# Fitting a Minibinder Around a Tyrosine

A tyrosine sits on a helix of our target, a ribosomal subunit interface protein from candidate phyla bacteria, offering a broad aromatic ring to pack against. Facing it is a helical minibinder of 75 residues.

Target sequence: MKVTIKATNLDLTPEVKGAIEEKIATLDKFVSHINAPVEAFVEVAVETRHRKKGKIYYAEANIKVPGEIIRSEAREENIYKAINTVKDELQALLKKYKENQRA

Starting binder: NNLSIEELKEIVRGLLTMLENGGEEYEKEYEKYKKEFEKAKTKEDLREIARKIMPIALGMDDSLEKIVERLRRMV

Backbone model:
């Protein structure tokens, strides 16, 4: 699927961008049956809540499929965990979407 | 193989950013190799730093495997 990434307070280096794209690409097999373009819009951000504590990493993804937008978001202690949580939730939702399309 | 010192610096910066985005769990490793990077003077210094970070990055998340292996072949 096509992936667009927006980053806030986080340096979207080619390495970080590649890691996000690789994780989202694992979802391609759950949309392979769709005969229309499937697009994912991903947002990642860093939030600094307390000066004594670590950062909060935000991730959100919206996947446009025929008939709806499938969305997930998470906040975790690092960006890889945030993206993994979002990916896992999107996988479950895409499986349900695919099951509902089969009659 | 014929990377410039600036290209090697960019590779090390990318690897350090991977550690930084690993949050508090990787803070000690990040600070350690950031200090080594600041002291690096030669291409071999930079290659050694990169090769030390790569196994750590591979353990951080499976999404980093392909990227780190590509960088390893370049260094």
């Amino acid at each position: 699927m096509k992936v667009t990434i927006k980053a806030t307070n986080l340096d979207l280096t080619p390495e970080v961008k590649g890691a996000i794209e690789e994780k989202i690409a694992t979802l391609d097999k759950f949309v392979s049956h769709i005969n229309a373009p499937v697009e994912a819009f991903v947002e990642v951000a860093v939030e600094t809540r307390h000066r004594k504590k670590g950062k909060i990493y935000y991730a959100e993804a919206n996947i446009k499929v025929p008939g709806e937008i499938i969305r997930s978001e998470a906040r975790e202690e690092n960006i890889y965990k945030a993206i993994n949580t979002v990916k896992d939730e999107l996988q479950a939702l895409l499986k349900k979407y695919k099951e509902n399309q089969r009659a | 193989n014929n990377l410039s010192i600036e290209e090697l610096k960019e590779i090390v910066r990318g690897l350090l950013t991977m550690l930084e985005n690993g949050g508090e769990e990787y803070e000690k490793e990040y600070e350690k190799y950031k200090k080594e990077f600041e002291k690096a003077k030669t291409k071999e210094d930079l290659r050694e730093i990169a090769r030390k970070i790569m196994p750590i990055a591979l353990g951080m998340d499976d999404s980093l495997e392909k990227i780190v292996e590509r960088l390893r072949r370049m260094v």

Every structure and outcome here comes from computational prediction, with no laboratory measurement behind it.

That tyrosine is the target's Tyr80, and a neighbouring target helix presents Glu15, Gly18, Ala19, Glu22 and Lys23. Each step makes replacements in the current lead, the best binder so far.

## Step 1: p.Asn21Val, p.Asp61His and p.Ile67Leu

Problem: Binder Asn21 touches target Ile79 and Tyr80, sharing a backbone hydrogen bond with Ile79. Loop residue Asp61 pairs with target Lys23, touches Tyr80 and hydrogen-bonds to Asn84, while Ile67 covers target Glu15, Gly18 and Ala19. Is binding preserved with all three replaced?

Solution: No, predicted binding falls sharply, and the lead stays. The binder has no reliable placement, and no single replacement can be blamed.

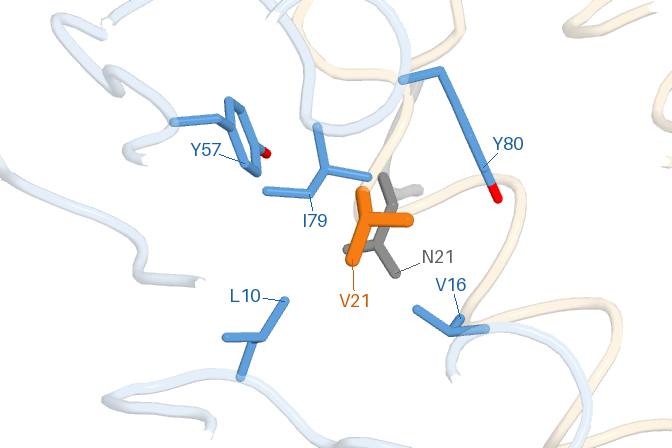
Here is p.Asn21Val, with the old side chain gray, the new one orange, and target residues including Ile79 and Tyr80 blue. Only one of the repeated predictions is pictured each time, with dashes for its possible hydrogen bonds; only those that persist from model to model count as bonds in the text.

## Step 2: p.Met18Lys

Problem: Met18, in binder helix 1, rests against target Glu15 and hydrogen-bonds through its backbone to Tyr80. Does binding go down with lysine?

Solution: Yes, steeply in the prediction, which yields no dependable complex. Lysine might seem a good partner for glutamate, but this position may need methionine's nonpolar packing.

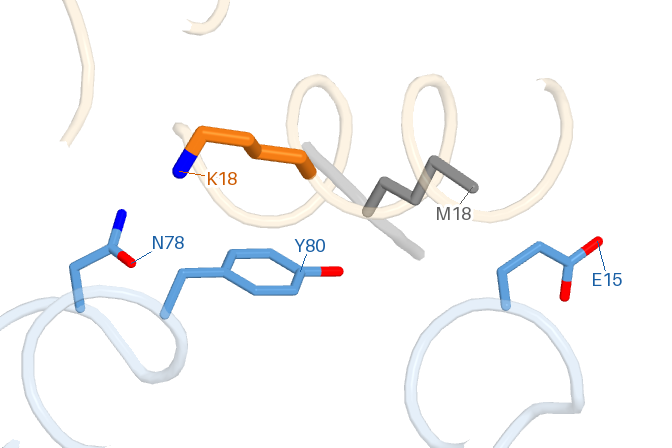
The p.Met18Lys site is shown with target Glu15, Asn78 and Tyr80.

## Step 3: p.Asn21Gly, p.Glu25Gln and p.Ser63Ile

Problem: Binder Asn21 meets target Ile79 and Tyr80, loop residue Glu25 pairs with target Lys81, and Ser63 in helix 4 touches target Ala19. Do these replacements make the binder stick better?

Solution: No, predicted binding stays roughly level, so none is kept. Gly21 retains the backbone bond, and Ile63 additionally reaches target Lys23 and Tyr80, but binder positions 25 and 61 lose their salt bridges. Gains and losses may cancel.

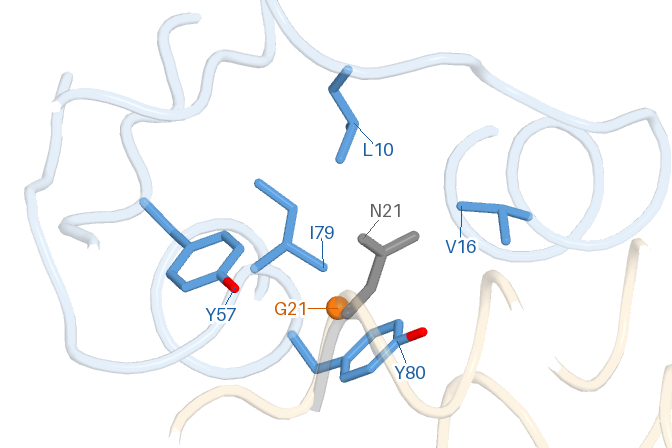
Target residues around p.Asn21Gly include Tyr57, Ile79 and Tyr80.

## Step 4: p.Met60Phe

Problem: Met60, in binder helix 3, leans on target Tyr80. Does phenylalanine tighten or loosen the modelled complex?

Solution: It loosens the modelled complex. Phe60 still meets Tyr80, and binder Asn21 and Ser63 gain contacts, but a rigid ring may fit less comfortably than flexible methionine.

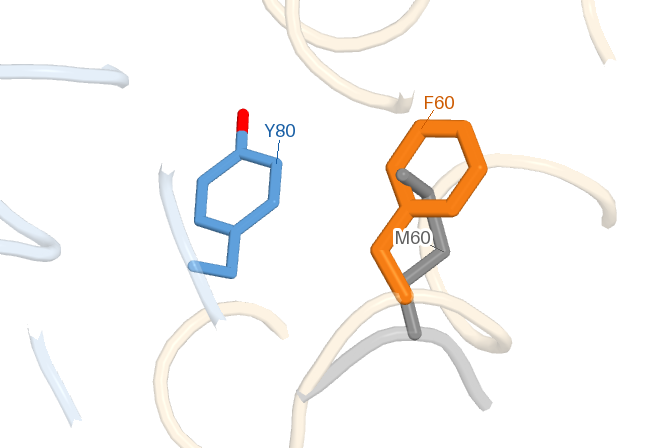
Target Tyr80 appears beside p.Met60Phe.

## Step 5: p.Leu64Val

Problem: Leu64, in binder helix 4, also lies against target Tyr80. Is binding preserved with the smaller valine?

Solution: Preserved and improved, the prediction says, making this the current lead. Val64 only grazes target Ala19 and Tyr80. Binder Asn21 trades Tyr80 for target Tyr57, and Ser63 reaches target Lys23. Less bulk perhaps lets the neighbours settle.

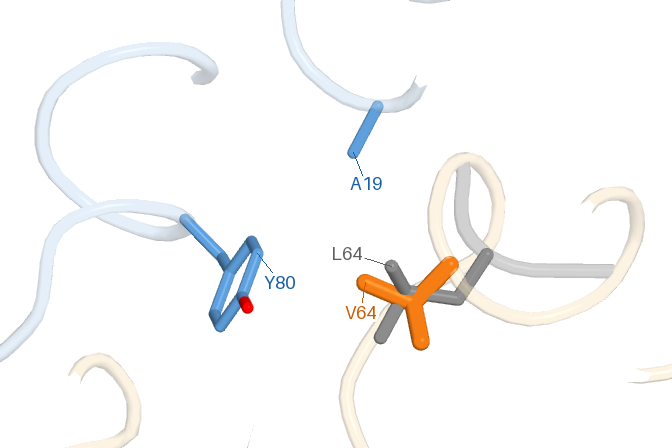
The p.Leu64Val site is shown with target Ala19 and Tyr80.

## Step 6: p.Gly14Pro, p.Asp61Ser and p.Leu71Glu

Problem: Binder Gly14 brushes target Thr13 and Glu15, Asp61 engages target Lys23, Tyr80 and Asn84, and Leu71 rests on Glu15. Does binding drop after these replacements?

Solution: Yes, predicted binding drops heavily, with no trustworthy arrangement. Proline could distort helix 1, serine removes a charge, and glutamate could repel Glu15, but their effects cannot be separated.

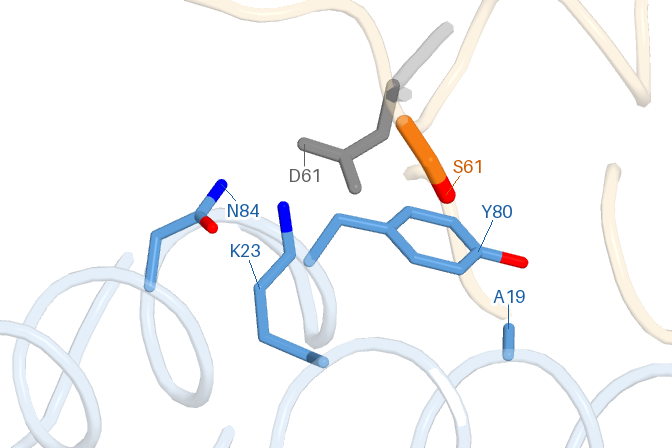
Overlaid on the earlier design's pose, p.Asp61Ser appears with target Ala19, Lys23, Tyr80 and Asn84.

## Step 7: p.Glu20Lys

Problem: Glu20, in binder helix 1, forms a salt bridge with target Lys55 and a backbone hydrogen bond to Tyr57. Does reversing its charge help the binder stick?

Solution: No, predicted binding worsens. The backbone bond survives but the salt bridge goes, which is the likely cost.

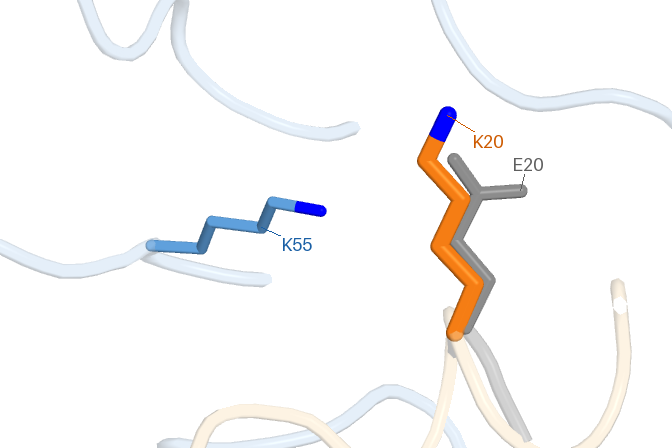
Target Lys55 appears beside p.Glu20Lys.

## Step 8: p.Val75Ile

Problem: Val75, the binder's last residue, makes no lasting contact with the target. Does isoleucine tighten or loosen the complex?

Solution: It loosens the modelled complex. Ile75 makes no lasting contact either, while binder Lys66 loses its salt bridge to target Glu22. The contacts do not explain this distant effect.

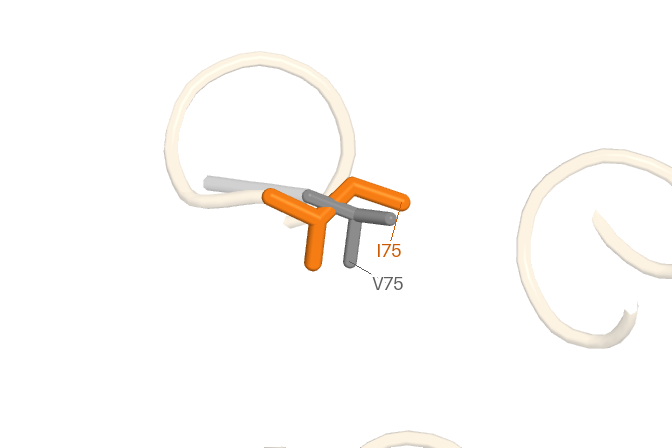
The p.Val75Ile site has no target residue near enough to draw.

## Step 9: p.Asp61Gln

Problem: Binder Asp61 links target Lys23 on one helix with Tyr80 and Asn84 on another. Is binding preserved with glutamine?

Solution: No, predicted binding is greatly reduced, and the binder's placement becomes uncertain. Glutamine is longer and neutral, suggesting that aspartate's charge, short reach or both matter here.

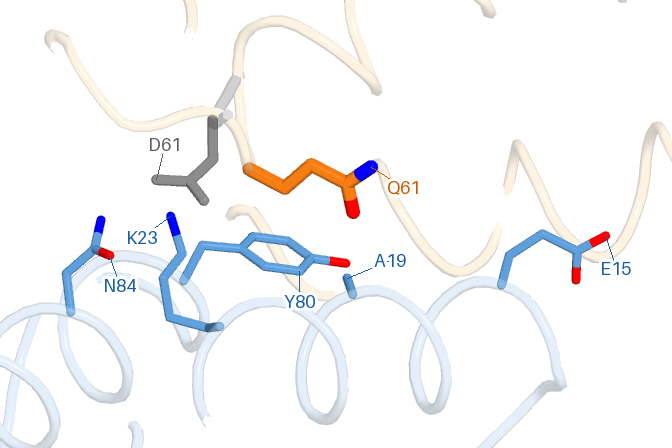
Target residues around p.Asp61Gln include Lys23, Tyr80 and Asn84.

## Step 10: p.Val64Phe

Problem: Binder Val64 only skims target Ala19 and Tyr80. Does binding go down with a large ring here?

Solution: Yes, predicted binding declines. Phe64 packs against both, and binder Asn21 regains Tyr80, but Ser63 loses target Lys23. Like leucine, phenylalanine may be too bulky for the best fit.

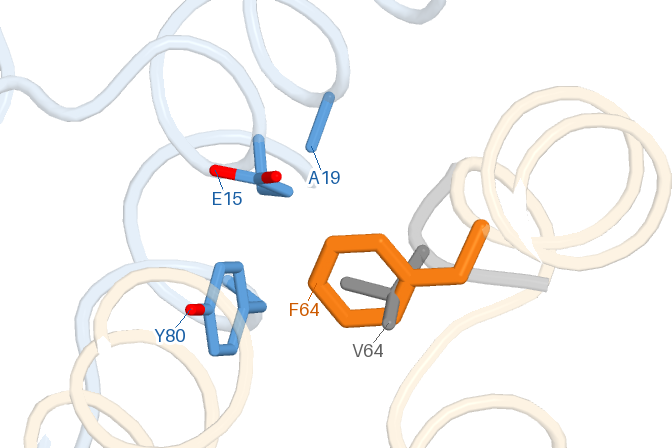
The p.Val64Phe site is shown with target Glu15, Ala19 and Tyr80.

## Step 11: p.Thr17Ala, p.Glu20Lys and p.Ile67Val

Problem: In binder helix 1, Thr17 touches target Thr13 and Val16, and Glu20 pairs with target Lys55. In helix 4, Ile67 covers target Glu15, Gly18 and Ala19. Does this combination stick better?

Solution: Yes, predicted binding improves, and all three replacements join the current lead. Ala17 keeps Thr13, Val67 keeps Glu15 and Gly18, and Lys20 sits near the like-charged Lys55. Binder Asn21 shifts from target Tyr57 back to Tyr80, and Lys66 adds packing against target Glu22. Since p.Glu20Lys alone is unfavourable, one or both smaller side chains probably outweigh its cost.

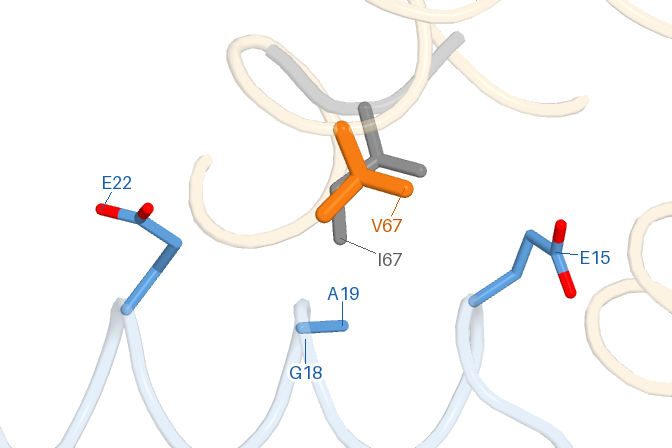
Target Glu15, Gly18, Ala19 and Glu22 appear around p.Ile67Val.

## Step 12: p.Asn21Ala

Problem: Binder Asn21 now touches target Leu10, Ile79 and Tyr80, with its backbone bonded to that of Ile79. Does alanine tighten or loosen the complex?

Solution: It tightens the modelled complex, giving a new lead. Ala21 keeps that bond and the packing with Ile79 and Tyr80, although binder Lys20 loses its bond to target Tyr57. Alanine's small size and preference for helices may support the close backbone approach.

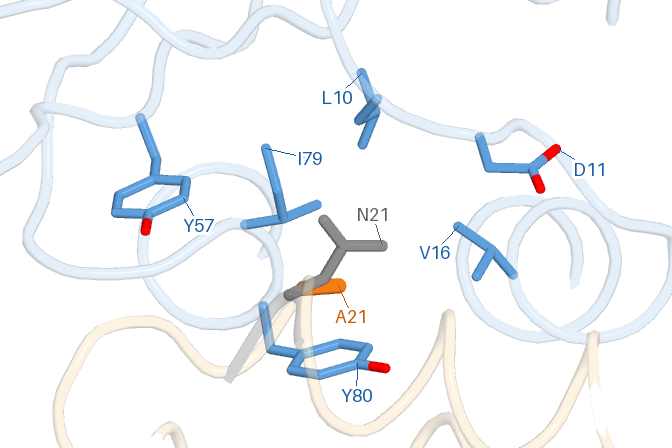
Target residues around p.Asn21Ala include Leu10, Tyr57, Ile79 and Tyr80.

## Step 13: p.Val64Pro

Problem: In the current lead, Val64 rests against target Tyr80. Is binding preserved with proline?

Solution: No, predicted binding is much weaker, and no convincing complex emerges. Proline lacks a backbone amide hydrogen and may reshape the beginning of binder helix 4.

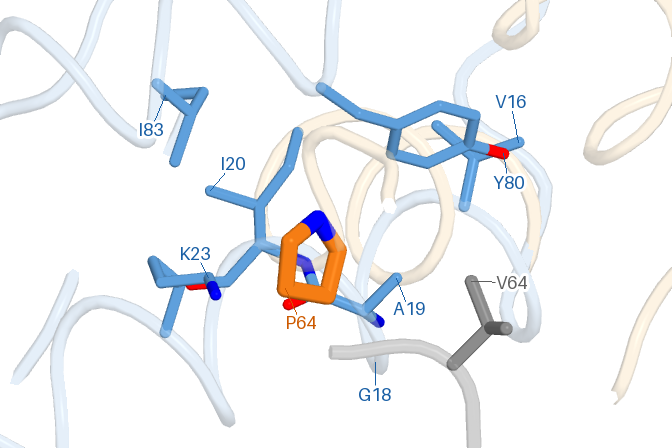
Laid onto the earlier design's pose, p.Val64Pro appears with target residues including Ala19, Lys23 and Tyr80.

## Step 14: p.Lys35Asn, p.Asp61Gly and p.Val64Phe

Problem: Lys35, in binder helix 2, has no stable target partner. Asp61 engages target Lys23, Tyr80 and Asn84, and binder Val64 touches Tyr80. Does binding fall when all three change?

Solution: Yes, by a wide predicted margin. Neither Asn35 nor Gly61 holds a target contact, though Phe64 meets target Ala19 and Tyr80, and Met18 reaches target Val16. Earlier steps cast suspicion on both the missing aspartate and the added ring.

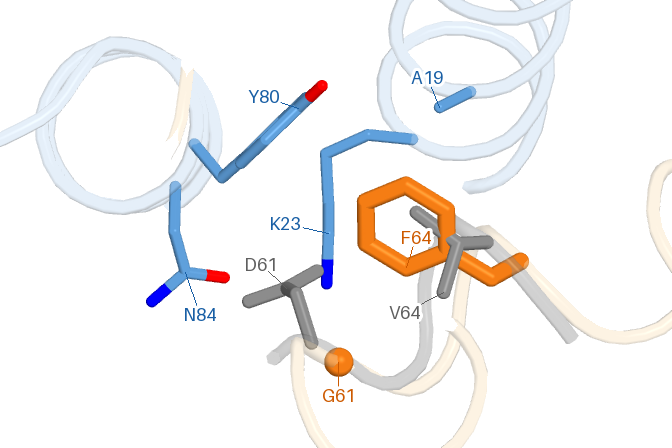
Both p.Val64Phe and p.Asp61Gly are shown with target Ala19, Lys23, Tyr80 and Asn84.

## Step 15: p.Ala17Gln, p.Asp61Gly and p.Arg73Lys

Problem: Binder Ala17 touches target Thr13, Asp61 holds target Lys23, Tyr80 and Asn84, and Arg73 in helix 4 has no persistent target contact. Do these replacements improve the grip?

Solution: No, predicted binding worsens. Gln17 adds target Asp11 and Ser63 adds target Glu22, but Gly61 and Lys73 have no lasting partners. Losing aspartate is again a plausible, though unisolated, cause.

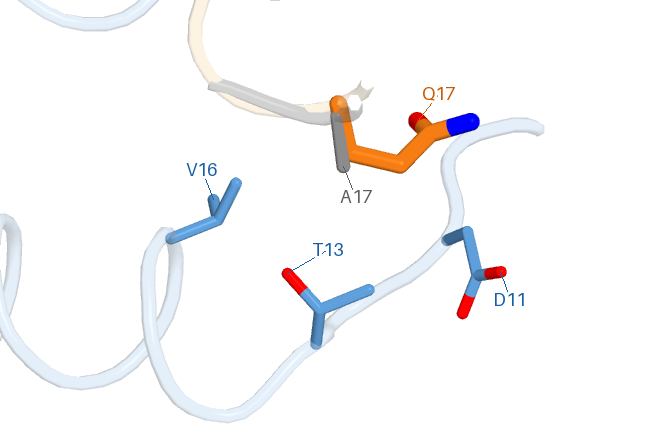
Target Asp11, Thr13 and Val16 appear around p.Ala17Gln.

## Step 16: p.Leu71Val

Problem: Leu71, in binder helix 4, lies against target Glu15. Does valine tighten or loosen the complex?

Solution: Neither: modelled binding is about the same, and the lead keeps leucine. Val71 only brushes Glu15, suggesting that close packing here contributes little.

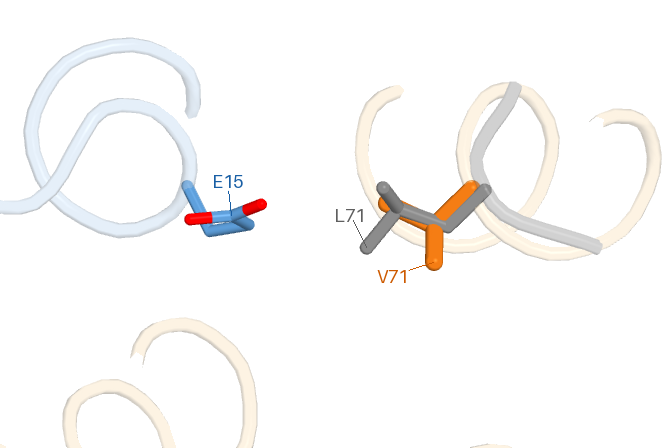
Target Glu15 appears beside p.Leu71Val.

## What this target wants

The best design is the lead from step 12, carrying p.Thr17Ala, p.Glu20Lys, p.Asn21Ala, p.Leu64Val and p.Ile67Val. It is predicted to bind far better than the start, with a confidently modelled interface.

Final binder: NNLSIEELKEIVRGLLAMLKAGGEEYEKEYEKYKKEFEKAKTKEDLREIARKIMPIALGMDDSVEKVVERLRRMV

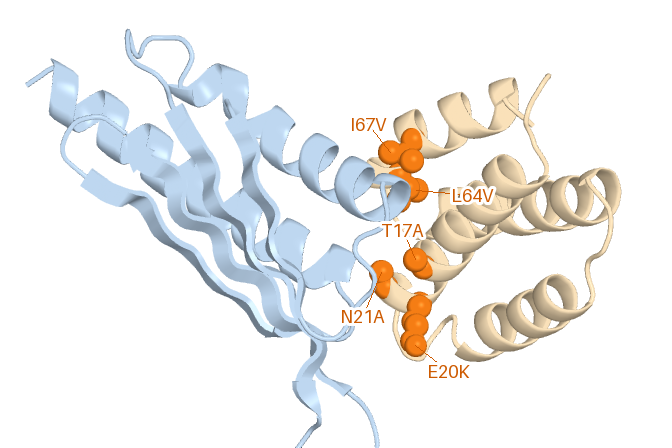
The final complex shows the target in pale blue and the binder in pale orange, with side chains changed from the start as orange spheres.

Around target Tyr80, the predictions favor flexible methionines at binder positions 18 and 60, compact valine at 64, and alanine at 21, whose backbone bonds to target Ile79. They strongly favor keeping binder Asp61 between target Lys23 and Asn84. Every variant lacking it fares worse, although only glutamine is tested alone.

Along the target's other helix, binder Asp62 pairs with Lys23, while binder Lys66 and Arg70 pair with Glu22. The binder's small Ala17 and Val67 sit against target Thr13 and Gly18 respectively, but they are favored only as a package with Lys20, which alone weakens predicted binding.

The predictions argue against lysine at binder position 18, phenylalanine at 60 or 64, and proline at 64. Extra contacts from a larger side chain do not reliably help here, and the modelled interface prefers modest nonpolar side chains alongside a well-placed aspartate.